# Mutating a minibinder against a Cellulosimicrobium HEAT repeat domain-containing protein

Target sequence: MSHPEVLARRYLGWLLLTEGTRAERLRAEAEVGVSEEVRSCVEHDADPLPLLDALVAQAVASEDERLVTRLGAGLVEEAVVGRPDLAGRIAARCRAEPAWSEVVRGAWVDERRARDLPPPLGALVTVLKG

Starting binder: DLYDYFLRIIEQMPLSDEDKEELIDLVDELFERFREIIADIEDDGDDPYSRSVRAYRARSLAEKIKAIILLRLRRR

Predicted complex (target, then binder):
């Protein structure tokens, strides 16, 4: 994996393109490989947390609510839902770091699954009923 | 259908009818913009690039809709 701080910066920059003008959105489409690299790490790497830490820290430091909510509803939600092996470690980060808690609030989790998450994740996530 | 999914989600949110209608209008606008960017060229290719682009479009749209709903919930 490339240096996590660099890859995180590239991903967040790519996310901003998706929020931009029509020309910027078309450029984001042409550069979709950036997104695929990051998502592959989150889905398949043995330890994607250094990358997720960098993403969370940089998104919150940007003070751009769009980046924070997009990261929460995207990669962080995928980690919470799709990587149960990471749930305890993500929960510990939420207890220790306000930035992690802020981002995790944007993750959408159904009510049944939210009840099974280690504290404080179930109380932080956006819970879907039904 | 992703559109129907989000309409059902919005209907169940603890928001006023007025806020729900505004969210639905925003969702409609986002779906319209995505269709315009796609140019409606029906390229059903199975090559890795075509699959990546289709996956990106769906994820990006879903994430944007989730973000708009979250930001509206936080304002009330």
């Amino acid at each position: 994996m490339s240096h996590p701080e660099v890859l995180a910066r590239r991903y967040l920059g790519w996310l901003l393109l998706t929020e931009g003008t029509r020309a910027e959105r078309l450029r984001a489409e042409a550069e979709v490989g950036v997104s695929e690299e990051v998502r592959s790490c989150v889905e398949h790497d043995a330890d994607p947390l250094p990358l997720l830490d960098a993403l969370v820290a940089q998104a919150v430091a940007s003070e751009d609510e769009r980046l924070v909510t997009r990261l929460g509803a995207g990669l962080v939600e995928e980690a919470v839902v799709g990587r149960p092996d990471l749930a305890g470690r993500i929960a510990a980060r939420c207890r220790a770091e306000p930035a992690w808690s802020e981002v995790v609030r944007g993750a959408w989790v159904d009510e049944r699954r939210a009840r099974d998450l280690p504290p404080p994740l179930g109380a932080l996530v956006t819970v879907l009923k039904g | 259908d992703l559109y129907d999914y989000f309409l059902r989600i919005i209907e169940q949110m603890p928001l006023s009818d007025e806020d729900k209608e505004e969210l639905i209008d925003l969702v409609d606008e986002l779906f319209e913009r995505f269709r315009e960017i796609i140019a409606d060229i029906e390229d059903d290719g199975d090559d890795p690039y075509s699959r990546s682009v289709r996956a990106y479009r769906a994820r990006s749209l879903a994430e944007k809709i989730k973000a708009i709903i979250l930001l509206r919930l936080r304002r009330r």

The structures and binding effects described here, however plausible, are only computed predictions.

## Y56V+A67Y+I69W

Q: On binder helix 3, Y56 rests against target W14, E29 and V32, A67 against target T69, and I69 against target W108. Is predicted binding tighter, looser or the same?

A: Looser, with no reliable placement on the target. Shrinking Y56 may leave a gap, or the new rings may crowd the interface.

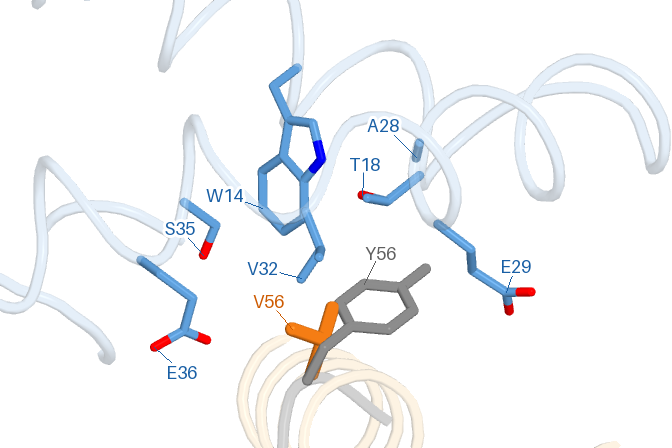
Y56V near target W14, E29 and V32, with the old side chain gray, the new one orange and target residues blue. The close-ups each come from a single predicted structure, whose polar contacts are dashed; a bond that most other predictions lack is treated as absent in the text.

## Q12W+R74H

Q: Binder Q12 (helix 1) grazes target K129, and R74 (helix 3) grazes target T69, R105 and G106. Do these mutations compromise predicted binding?

A: Yes. W12 meets target G130, while H74 makes no lasting contact. These small changes do not explain the decline.

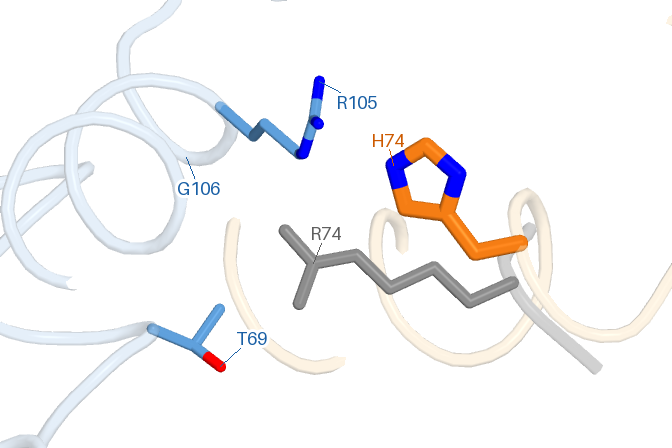
R74H near target T69, R105 and G106.

## R59W+K66L

Q: On helix 3, binder R59 pairs with target E36 beside R39, while K66 pairs with target E77 and lies against A73 and W108. Would this design be expected to bind less well than the parent sequence?

A: Yes, far less well, and its placement is uncertain. Neither hydrophobic replacement can form a salt bridge, a likely cost.

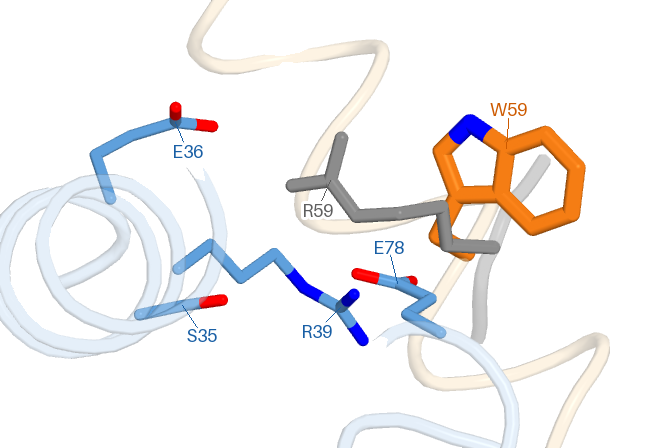
R59W, laid onto the earlier design's pose, near target E36 and R39.

## E63M+K64R

Q: On helix 3, binder E63 forms salt bridges with target R39 and R70. K64 hydrogen-bonds to the target's T18 backbone, near the like-charged R70. Any predicted penalty?

A: Yes, a large one, with no dependable pose. Removing the acid while keeping a positive neighbor probably suits these arginines poorly.

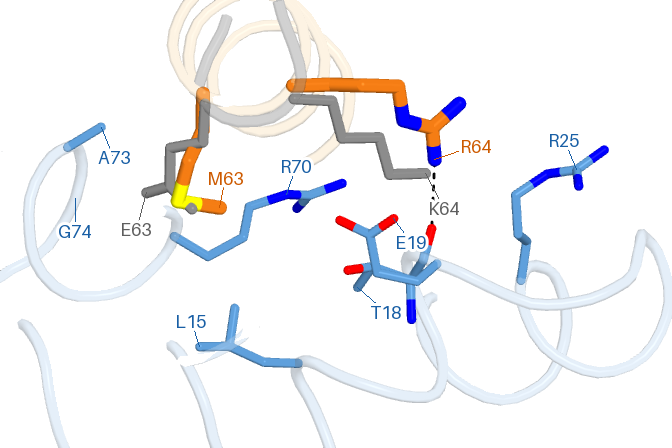
E63M+K64R near target T18 and R70.

## I37V+R59E+E63Q

Q: Binder I37 (helix 2) brushes target R22, R25 and E29. R59 pairs with target E36, and E63 with target R39 and R70. How does predicted binding shift, if at all?

A: Downward, and the model finds no convincing placement. Reversing one charge and neutralizing another may disrupt those pairings.

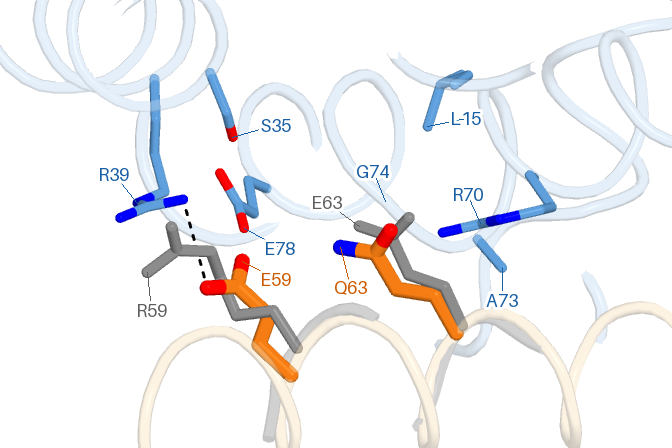
E63Q+R59E near target R39, R70 and E78.

## K66S+R74L

Q: Binder K66 contacts target A73, E77 and W108, while R74 skims target R105. What is the expected effect on binding?

A: It falls sharply, leaving the pose unresolved. Serine lacks lysine's reach and charge, which makes K66S the likelier cause.

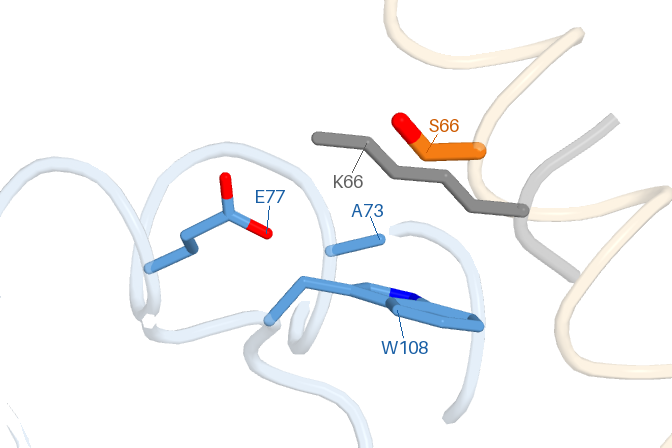
K66S near target A73, E77 and W108.

## K64Q+R74L

Q: Binder K64 touches target T18 and R70, and R74 lightly touches target R105. What is the predicted verdict: tighter, looser or the same?

A: Tighter, so this becomes the parent sequence. Q64 lies against target R70 and L74 has no stable contact, while binder E63 loses its bridge to target R39. Less positive charge near target arginines may help, though neither mutation is tested alone.

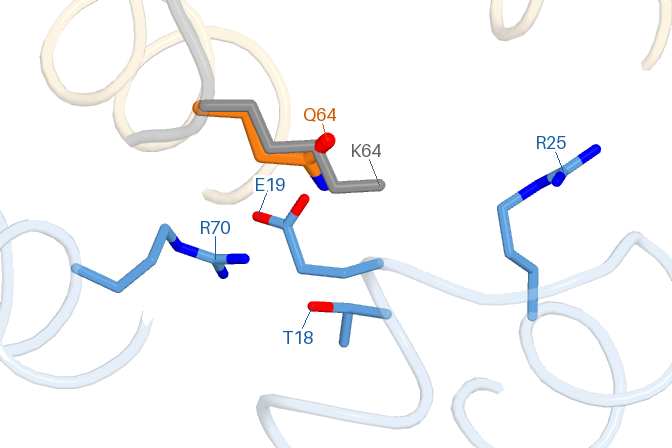
K64Q near target T18, E19 and R70.

## V53F+E63Y+L70Y

Q: On helix 3, binder V53 grazes target E29 and V32, E63 pairs with target R70, and L70 sits against target G106, W108 and T126. Is predicted binding compromised?

A: Yes, severely, with no trustworthy pose. The rings may be too bulky, and tyrosine cannot replace E63's charge.

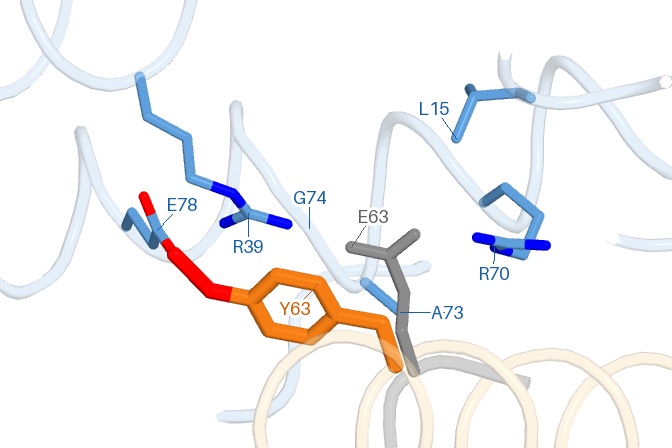
E63Y near target R70, A73 and G74.

## R57K+E63M

Q: On helix 3, binder R57 pairs with target E29, and E63 with target R70. Should this design bind less well than the parent sequence?

A: Yes, it is predicted to bind much less well and has no clear placement. R57K preserves charge, so suspicion falls on losing the acid at 63 again.

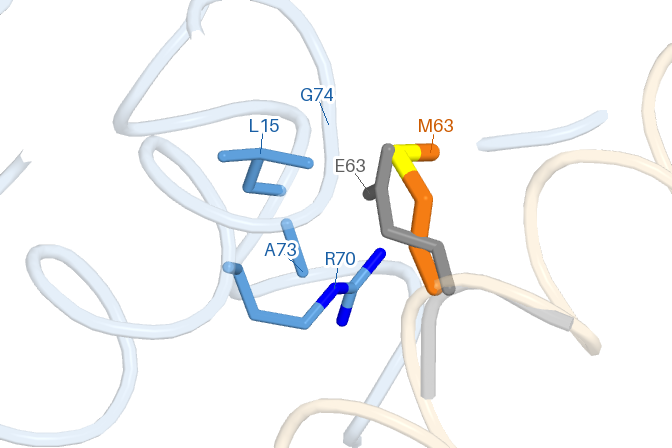
E63M near target R70, A73 and G74.

## V53I+A67S

Q: Binder V53 only skims target E29 and V32, while A67 rests on target T69 and R70. Does the model predict a penalty?

A: No, a bonus, and both mutations join the parent sequence. I53 now packs against target E29 and V32, and S67 hydrogen-bonds to target T69. Each small addition plausibly improves the fit.

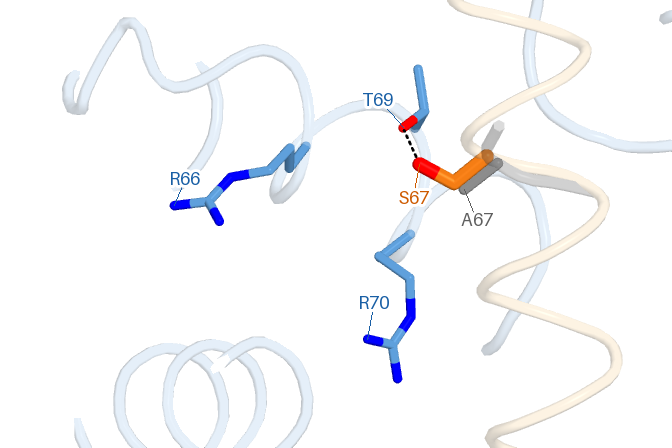
A67S near target R66, T69 and R70.

## I37D+R59E+S67W

Q: Binder I37 lies against target R25 and L26, R59 pairs with target E36, and S67 hydrogen-bonds to target T69. Which way, if any, does predicted binding move?

A: Steeply downward. D37 forms salt bridges with target R22 and R25, and E59 switches to target R39. W67 presses on target R66 and T69 without the hydrogen bond. Its bulk, or the lost pairing with target E36, may outweigh the new bridges.

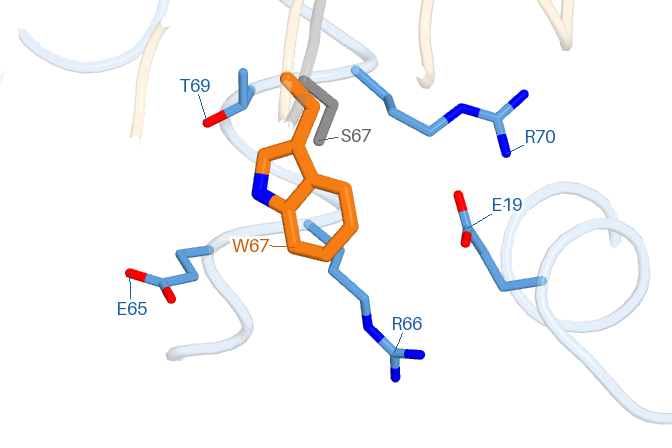
S67W near target R66, T69 and R70.

## Y5W+R33I

Q: Binder Y5 (helix 1) brushes target L128, and R33 (helix 2) lies against the like-charged target R25. What effect on binding is expected?

A: It weakens. W5 settles on target L128, but I33 hardly reaches R25. Binder I53 and Y56 also lose packing on target V32 and T18, respectively. The lost packing may cost more than removing repulsion gains.

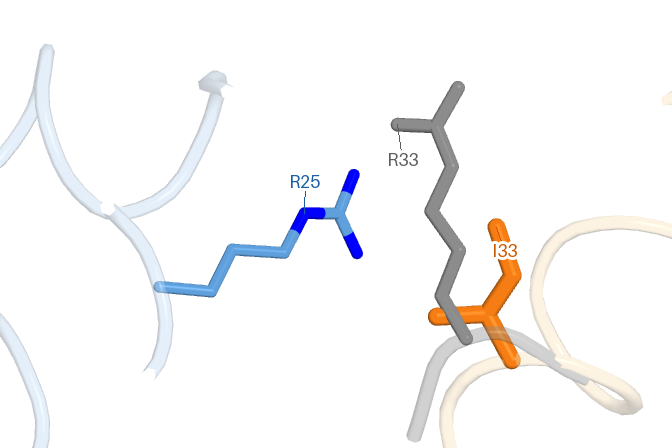
R33I near target R25.

## I37D

Q: Binder I37 rests on target R25 and L26. Is modelled binding tighter, looser or unchanged?

A: Tighter, and D37 enters the parent sequence. It pairs with target R22 and R25, and binder E36 gains a bridge to R25, although binder D40 loses its bridge to R22. An acid evidently suits this basic patch, which points to R59E or S67W as the problem in the earlier combination.

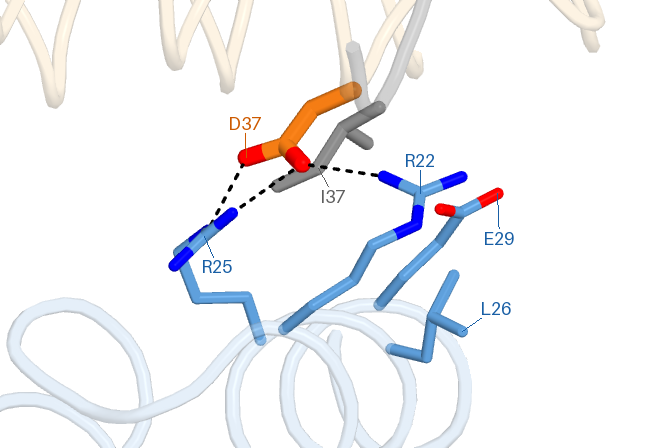
I37D near target R22, R25 and L26.

## I9Y+E36Q+K66R

Q: Binder I9 (helix 1) touches target W108, binder E36 (helix 2) pairs with target R22 and R25, and K66 pairs with target E77. Does predicted binding suffer?

A: Yes, greatly. Y9 adds contact with target L128 and R66 keeps the E77 bridge, but Q36 trades salt bridges for a hydrogen bond to target R25. Binder L70 also slips off target W108. Either loss could contribute.

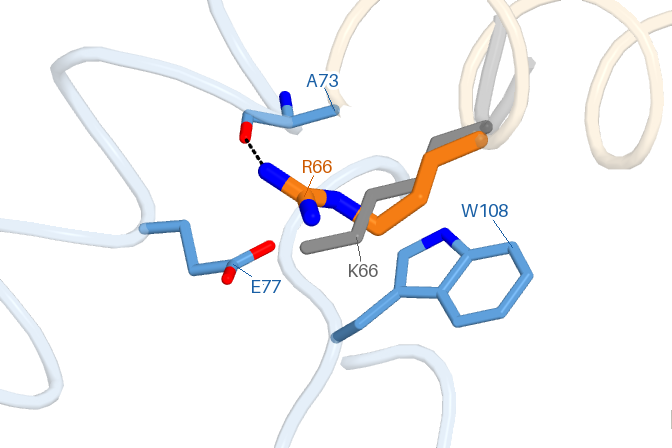
K66R near target A73, E77 and W108.

## D37Y+Y49L

Q: Binder D37 pairs with target R22 and R25, while Y49 (helix 3) grazes target E29. Would predicted binding fall below that of the parent sequence?

A: Yes. Y37 leans on target R25 without a salt bridge, and L49 just brushes target V32. Losing the acid is the likely reason, consistent with I37D.

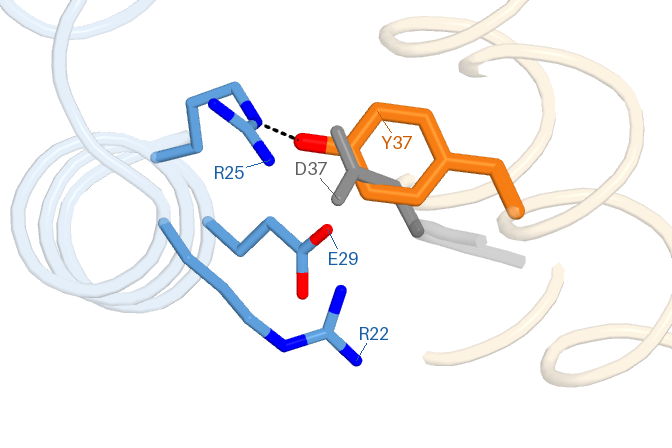
D37Y near target R22 and R25.

## S52R+Y56M+L71R

Q: On helix 3, binder S52 skims target E36, Y56 covers target W14, E29 and V32, and L71 touches target E65 and T69. Is a binding penalty predicted?

A: No, a gain, making this the parent sequence. R52 forms a salt bridge with target E36, M56 keeps the tyrosine's packing partners, and R71 lies against target E65 and R66. The new charge pair may help, but the mutations cannot be separated.

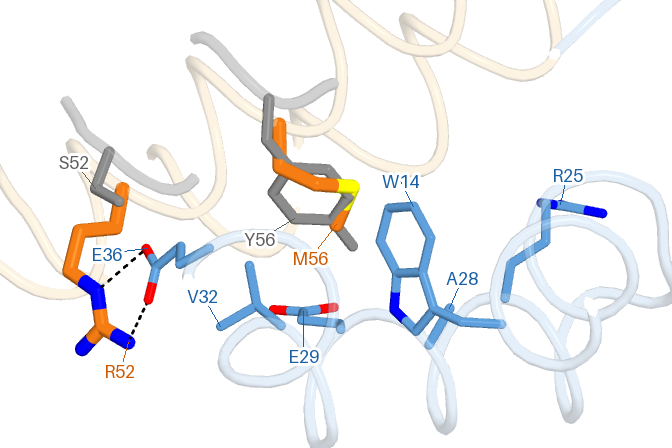
Y56M+S52R near target W14, E29, V32 and E36.

## L70S

Q: Binder L70 nestles against target T69, G106 and W108. Does predicted binding shift?

A: Not appreciably, and the parent sequence keeps leucine. S70 still touches target T69 and hydrogen-bonds to W108, perhaps offsetting the lost hydrophobic packing.

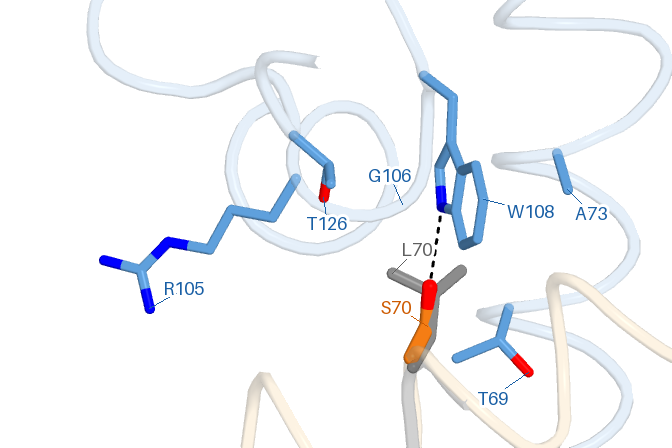
L70S near target T69, G106 and W108.

## A58P+L74A

Q: On helix 3, binder A58 has no persistent target contact, while L74 now rests on target R105. What is the expected effect?

A: Binding diminishes. Neither new residue holds a contact, and binder E36 and D37 lose bridges to target R25 and R22, respectively. Proline may distort the helix, and the lost leucine packing may also matter.

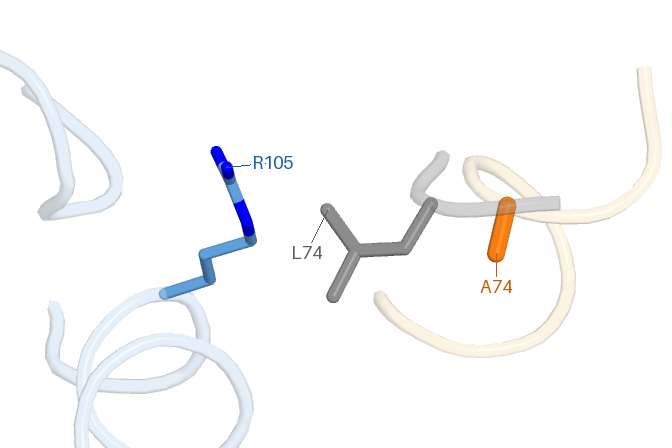
L74A near target R105.

## What this target wants from a binder

The best design carries I37D+S52R+V53I+Y56M+K64Q+A67S+L71R+R74L. It is predicted to bind far better than the starting binder, with a confidently modelled interface.

Final binder: DLYDYFLRIIEQMPLSDEDKEELIDLVDELFERFREDIADIEDDGDDPYSRRIRAMRARSLAEQIKSIILRRLLRR

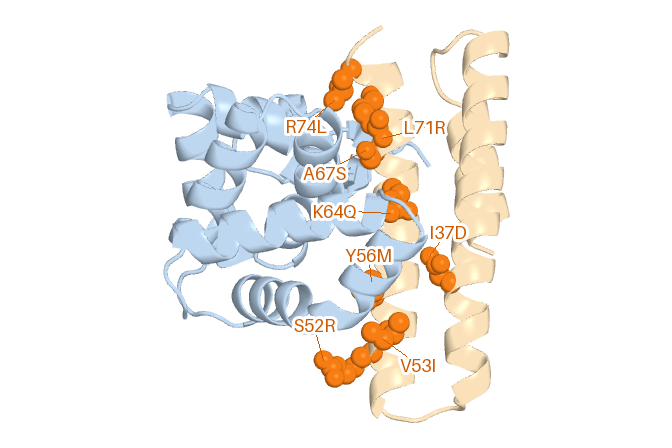
The final complex, with the target pale blue, the binder pale orange and side chains that differ from the start as orange spheres.

The predictions favor matching the target's charges. On helix 2, acids at binder 36, 37 and 40 meet the target's R22/R25 patch, with D37 the one gain shown in isolation. On helix 3, binder R52, R57, E63 and K66 pair with target E36, E29, R70 and E77, respectively.

They also favor moderate hydrophobic side chains at binder 53 and 56, around target W14, E29 and V32, and at 9 and 69, against target W108. Neutral glutamine fits at 64 and a small hydrogen-bonding residue at 67, while 70 accepts leucine or serine.

Changes to avoid include replacing binder R59, E63 or K66, removing the acid at 36 or 37, placing large rings at 67, and putting proline inside helix 3. Each appears only alongside other mutations, so these cautions remain inferences.